Scientist: A tyrosine stands out among the strands of this site, on a DUF458 domain-containing protein from the Parcubacteria group. The target sequence is: MSHEEKIFQSASTAHPLTLAEVMREIAGYINEKPTHRYEIIIGSDSAGFEERPVAIVTAVTVRRVGNGGRYFYLRGEPKLFRQIRDRIYAEAMSSITLAQEIRSRLRELLGDDIFWQDQIHIDVGEKGLTRNFVDEVVGMIRGFNFMAVIKPGSFGASTVADRHT

The starting design, an 88-residue minibinder, is: MVEIDENDEFYKDGREALYKIAVEELGMSEEEFEEIFKKSLEEYLEKAREFEEKGNPELAQSLLEVGGFNAALFGILLKAEEEEEEEQ

Structure prediction before any mutation:
């Protein structure tokens, strides 16, 4: 709900950024070279040890294809996850909710004449995940109208390791 | 062919961003940062080449650059958390 209260980190500023400030940075970056192709990639992962509360880190990458990029990340509050499935769902939902907010705000800032491609990158190649579960997570992302990209070493890239699902 | 190109603007921007986080903000040594950064990119280069062989070279380059840098970010943050726990 309150993404405006979330604090982002970026290498482009000396201090943390609100979501509104991140959105202005992204819009400004795109408006500097509006004829370039832009990709906005959202991905989440967890840093920490098993059986401890872990924070989900969500990264926002703006790629100006062939010409640089900008990076932002958000670290959520630590939560305990007893099952890997619950952690993967939380990572996917963190990405989806942020991606929806970015898409909406960026459209407002840029108007209707500027386009970008957005994607959600997911890591579902963890040991023990079934093909049905992977398909469910991918389907959830696609159901929110985002391109889902499975990271290397997961369902699509590691079919040798995961074809038993 | 997908490759690590250190002269590419996206690579330079991403490396600078991660360097500031790891070295300037978290106090990681430059040698430790370089090790994590290069390892993450090399691991993703291998996987991105598998994607390229399966027919999408543009996607493979995007996965190397974005995925590799995000993996490096997560490795940096994990390393910093481990060092804090060892000091306790």
């Amino acid at each position: 709900m309150s993404h405006e209260e979330k604090i982002f980190q970026s290498a482009s500023t000396a201090h943390p950024l609100t979501l509104a400030e991140v959105m202005r940075e992204i819009a400004g970056y795109i408006n500097e070279k509006p004829t370039h192709r832009y990709e906005i990639i959202i991905g989440s992962d967890s840093a920490g040890f098993e059986e401890r509360p872990v924070a989900i880190v969500t990264a926002v990458t703006v790629r100006r294809v062939g010409n640089g990029g900008r990076y932002f990340y958000l670290r959520g509050e630590p939560k305990l996850f007893r099952q890997i499935r619950d952690r993967i769902y939380a990572e996917a939902m963190s990405s989806i909710t942020l991606a929806q907010e970015i898409r909406s705000r960026l459209r407002e800032l840029l108007g209707d004449d500027i386009f970008w491609q957005d994607q959600i990158h997911i890591d579902v190649g963890e040991k023990g995940l079934t093909r049905n579960f992977v398909d469910e997570v991918v389907g959830m992302i696609r159901g929110f109208n985002f391109m889902a990209v499975i990271k290397p070493g997961s369902f699509g890239a590691s079919t040798v390791a995961d074809r038993h699902t | 062919m997908v490759e690590i190109d250190e002269n590419d603007e996206f690579y330079k921007d991403g490396r600078e961003a991660l360097y500031k986080i790891a070295v300037e903000e978290l106090g990681m040594s430059e040698e430790e940062f370089e090790e994590i950064f290069k390892k993450s990119l090399e691991e993703y280069l291998e996987k991105a080449r598998e994607f390229e062989e399966k027919g999408n070279p543009e996607l493979a380059q995007s996965l190397l650059e974005v995925g590799g840098f995000n993996a490096a970010l997560f490795g940096i943050l994990l390393k910093a958390e481990e060092e804090e726990e060892e000091e306790q």

How does it sit against that tyrosine?

Colleague: Binder helix 1 lies against it, at target Tyr71. Helix 2 touches the target loop at Pro152, and helix 3 runs across the strands. All structures and binding effects here are computed, not measured.

Scientist: The first trial is E85L, near the end of helix 3. What happens?

Colleague: Predicted binding is about the same. Binder Glu85 packs against target Phe49 and forms a salt bridge with Arg52, while leucine only grazes Arg52. Those contacts seem to add little, and the starting design remains the current lead.

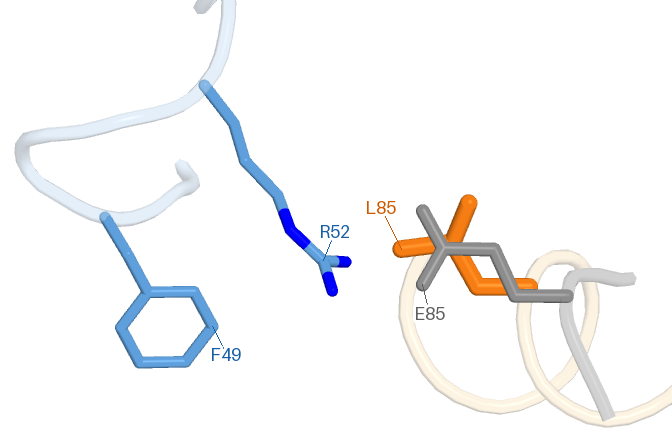
E85L beside target Phe49 and Arg52, with the old side chain gray, the new one orange and target residues blue. These views use one predicted model apiece and draw its polar contacts as dashes; the text counts only contacts that most of the models share.

Scientist: What about E81I, a turn earlier?

Colleague: That gives stronger predicted binding and becomes the current lead. Glutamate only brushes target Ala47, Gly48 and Arg75, whereas isoleucine packs against Arg75, probably using the arginine's nonpolar stem. The pose also shifts, trading contacts elsewhere, so the benefit may not all be local.

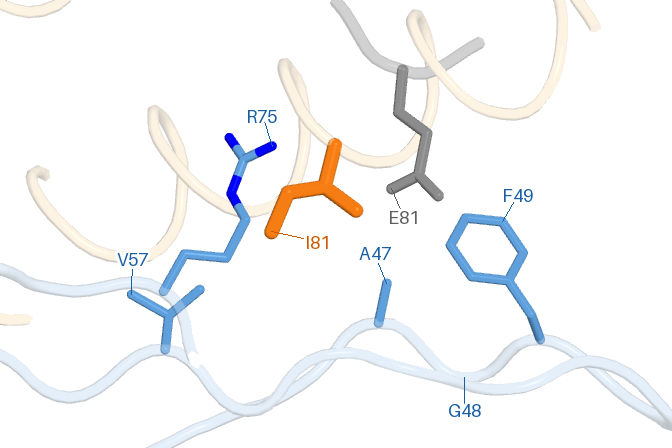
E81I with target Ala47, Val57 and Arg75.

Scientist: And E43F with F51L, both in helix 2?

Colleague: Predicted binding strengthens again, and both carry forward. Glu43 has no steady target contact, but phenylalanine reaches target Pro152, and aromatic rings pack well on proline. Neither residue at binder position 51 makes steady contact. The new packing is a plausible cause, though the two substitutions aren't separated.

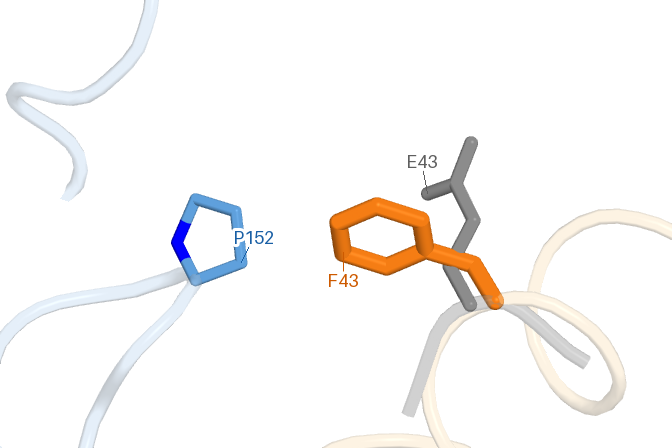
E43F beside target Pro152.

Scientist: How do L59A, E65V and F74Y fare in helix 3?

Colleague: They make predicted binding much weaker, so the current lead stands. Binder Phe74 lies on target Gly43, Ser44, Asp45, Val57 and Ala59. Tyrosine adds backbone hydrogen bonds to Gly43 and Ser44 but loses Val57, and the pose shifts. Val65 gives up a salt bridge to target Arg63, while position 59 has no steady contact either way. The hydroxyl may fit poorly, but the blame could be shared.

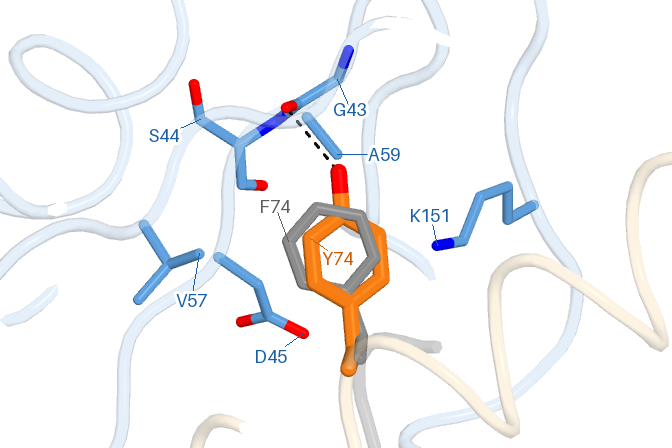
F74Y among target Gly43, Ser44, Asp45, Val57 and Ala59.

Scientist: What comes of L77E, I81E and E85N?

Colleague: Predicted binding is far weaker, and the set is dropped. No reliable pose emerges, so only the old contacts can guide us: binder Leu77 packs on target Val57 and Tyr73, Ile81 packs on Arg75, and Glu85 hardly touches anything. Putting charges in place of two hydrophobic side chains probably spoils that packing.

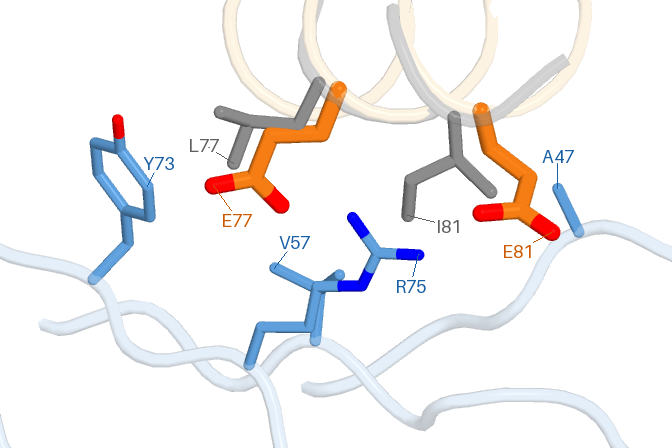
L77E and I81E laid onto the earlier pose, with target Val57, Tyr73 and Arg75.

Scientist: Suppose helix 1 takes A17P and helix 3 takes L73I?

Colleague: The result is much weaker predicted binding, and neither is kept. Pro17 retains alanine's packing on target Tyr71 and adds Ala11 and a backbone hydrogen bond. Ile73 packs on Tyr71, which leucine only grazes, although binder Leu77 loses target Val57. These contacts hardly explain the drop. Proline disrupts helices and isoleucine suits them less than leucine, so the cost may lie within the binder.

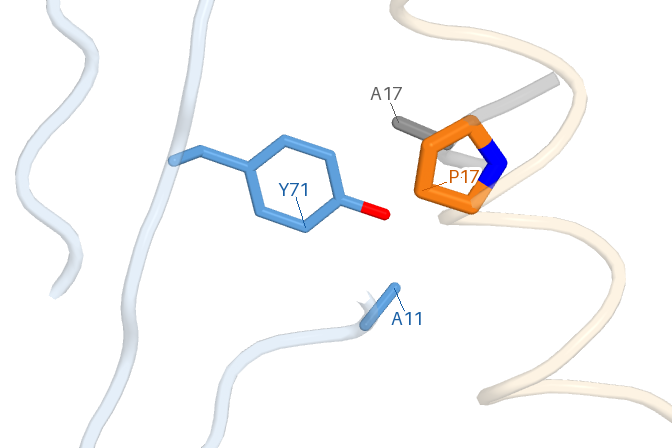
A17P beside target Ala11 and Tyr71.

Scientist: What about G14S, L51Y and F69Q, one in each helix?

Colleague: Predicted binding falls sharply, leaving the current lead unchanged. Position 14 barely reaches target Tyr71 before or after, and position 51 still lacks steady contact. Gln69 hydrogen-bonds to Tyr71, which phenylalanine only brushes. The pose shifts, and losing Phe69 might loosen the binder's core, but the contacts identify no culprit.

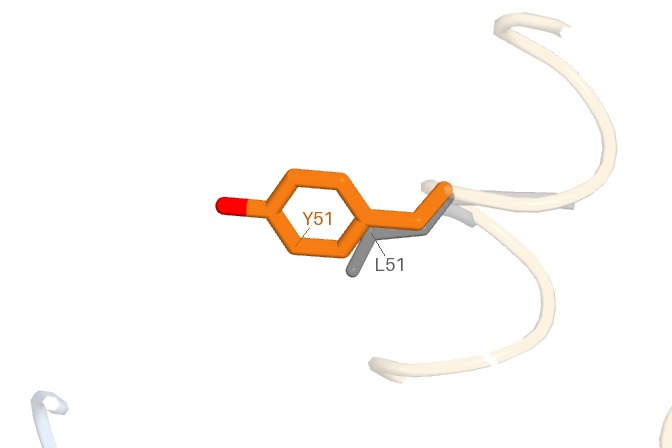
L51Y, with the old binder laid onto the new pose and no target residue close enough to draw.

Scientist: And A17Q with F74L and G75S?

Colleague: Together they give stronger predicted binding and make the new current lead. Gln17 keeps target Tyr71, adds packing on Ala11 and hydrogen-bonds to the Gly69 backbone. Leu74 holds all of phenylalanine's contacts and adds Thr58, while position 75 has no steady contact. As the pose shifts, binder Asn70 packs on target Ile41 and Ser62 hydrogen-bonds to Glu39. The smaller leucine may let helix 3 settle better, though no substitution earns the credit alone.

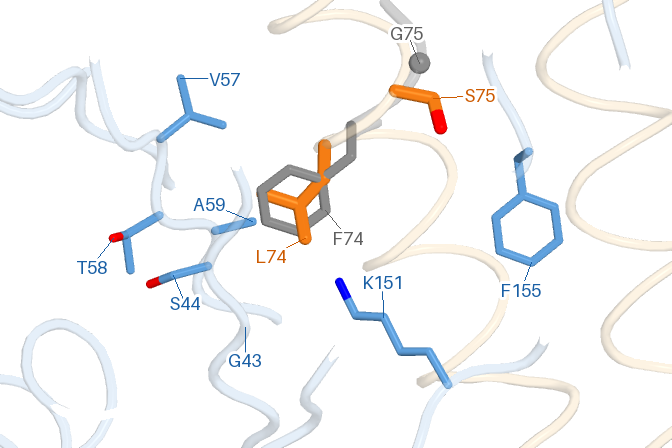
F74L and G75S near target Gly43, Ser44, Val57, Thr58 and Ala59.

Scientist: What do Q17L, N70V and L74Y do?

Colleague: They weaken predicted binding greatly and are discarded. Leu17 still packs but cannot make glutamine's hydrogen bond. Binder Asn70 packs on target Ile41 and hydrogen-bonds to Thr61 and the Ala59 backbone; valine loses all of that and merely grazes Lys151. In the shifted pose, Tyr74 leaves Val57 and Ala59 and lies on Asp45, Ser46 and Ala47. Tyrosine again looks ill-suited here, though again it has company.

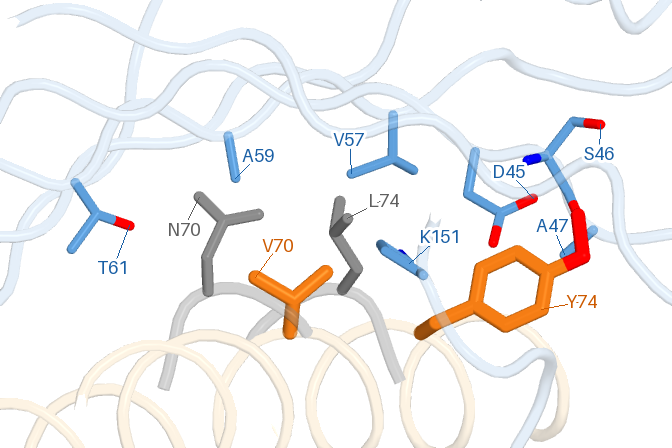
L74Y and N70V with target Asp45, Ser46, Ala47, Val57, Ala59 and Thr61.

Scientist: How about L59Q by itself?

Colleague: Predicted binding is essentially unchanged, and the current lead keeps leucine. Neither side chain makes steady target contact here, which may be why a polar one is tolerated. Binder Glu9 loses its packing on target Asn67 at no evident cost.

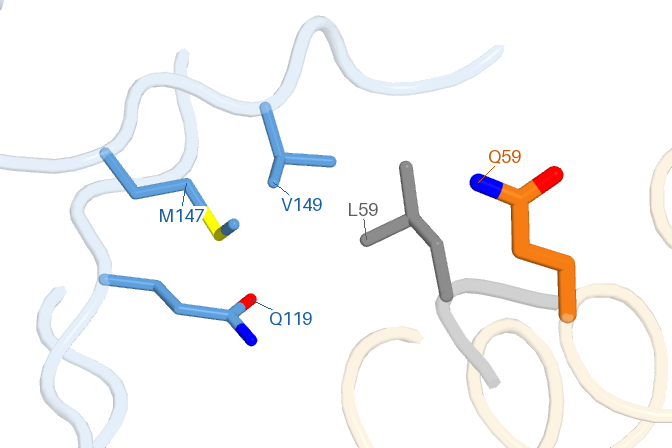
L59Q near target Gln119, Met147 and Val149.

Scientist: Now F43E, K47L and L78K?

Colleague: Predicted binding comes out stronger, and all three join the current lead. Leu47 keeps lysine's contact with target Pro152 and adds nonpolar packing on Val160. Binder Tyr44 gains packing and a hydrogen bond with target His121, and Glu58 a salt bridge with Arg37. Those gains may outweigh the losses: Glu43 keeps only Pro152 from phenylalanine's broader contact with that loop, and Lys78 keeps only Ala47 from leucine's patch. Phe43 is dispensable in this setting.

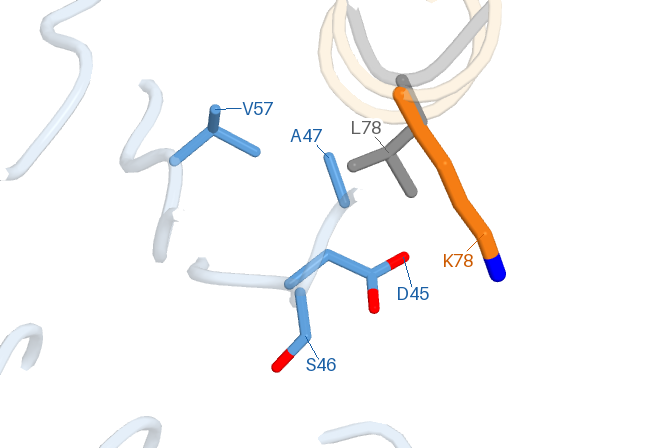
L78K near target Asp45, Ser46, Ala47 and Val57.

Scientist: What does G14S do alone?

Colleague: It weakens predicted binding, so glycine stays. Gly14 barely touches target Tyr71, whereas serine packs against it and forms a hydrogen bond. The added contacts don't explain the loss. Perhaps even a small side chain crowds the ring, or the bond fails to repay the cost of shedding water.

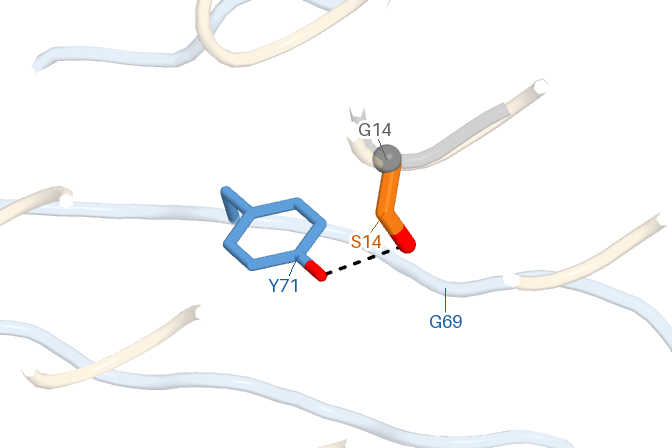
G14S beside target Gly69 and Tyr71.

Scientist: And E65S with V66G, midway across the target's strands?

Colleague: Stronger binding is predicted, making this the current lead. Ser65 still packs on target Arg63 but has no salt bridge. Gly66 only brushes Ile41, Thr61 and Arg63, where valine packs. Meanwhile binder Ser62 gains a hydrogen bond to target Gln119. Less bulk may let the helix sit more comfortably on the strands, although neither substitution is tested alone.

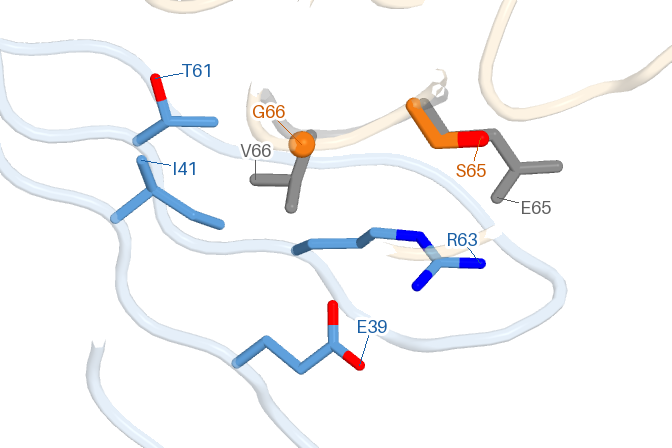
V66G and E65S facing target Glu39, Ile41, Thr61 and Arg63.

Scientist: What about L26K, S62R and K79L?

Colleague: Predicted binding is far weaker, and none carries forward. The variant has no dependable pose. In the current lead, Ser62 hydrogen-bonds to target Glu39 and Gln119, while Leu26 and Lys79 make no steady target contact. Arginine may be too large there, or the other substitutions may disturb the binder's fold.

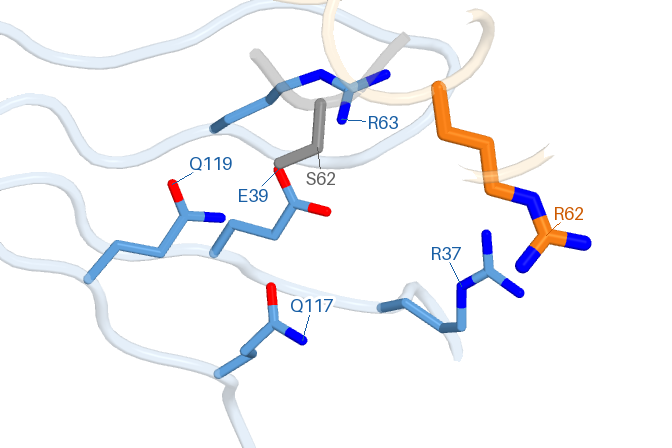
S62R laid onto the earlier pose, near target Arg37, Glu39, Arg63, Gln117 and Gln119.

Scientist: And S62R paired with G14S?

Colleague: That pair has weaker predicted binding and is set aside. Arg62 forms a salt bridge with target Glu39 and a hydrogen bond to Gln117, but loses serine's bond to Gln119. Ser14 again packs on Tyr71 and hydrogen-bonds to it. Since G14S is unfavorable alone, arginine's share is unclear. A pose does form here, so S62R by itself probably doesn't explain the previous trial.

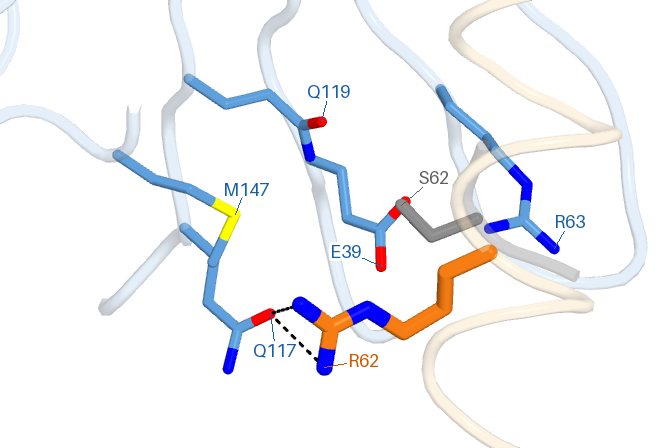
S62R with target Glu39, Gln117 and Gln119.

Scientist: Which design is best overall?

Colleague: The one from the E65S and V66G trial, with a confidently modelled interface and much stronger predicted binding than the start. It also carries A17Q, K47L, F51L, F74L, G75S, L78K and E81I. Its sequence is: MVEIDENDEFYKDGREQLYKIAVEELGMSEEEFEEIFKKSLEEYLELARELEEKGNPELAQSLLSGGGFNAALLSILKKAIEEEEEEQ

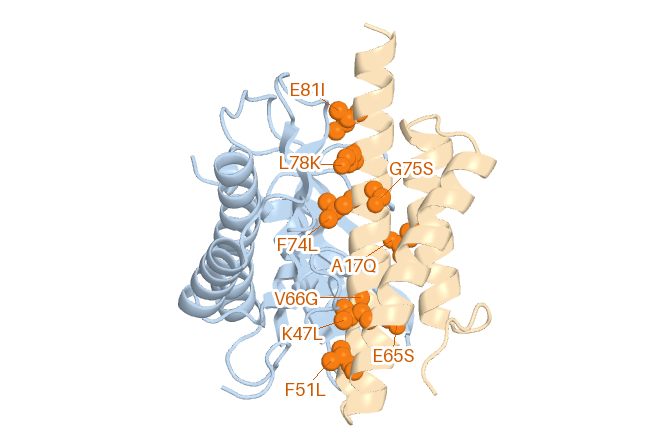
The final complex, with the target pale blue, the binder pale orange and side chains that differ from the start as orange spheres.

Scientist: So what does this target want from a binder?

Colleague: The predictions favor a helix with hydrophobic side chains at one end of the site: binder Leu74 over target Gly43, Val57 and Ala59, Leu77 on Val57 and Tyr73, and Ile81 on Arg75. Further back, they favor Asn70 bonding to target Thr61 and nearby backbone, small residues at binder positions 65 and 66, and Ser62 bonding to target Glu39 and Gln119.

On the flanks, they favor binder Gly14 and Gln17 beside target Tyr71, and binder Tyr44 and Leu47 against target Pro152. They argue against serine at binder position 14 and, less certainly because those substitutions come in groups, against proline at 17, tyrosine at 74 and glutamate at 77 and 81 together. An extra hydrogen bond or salt bridge is no guarantee of stronger predicted binding.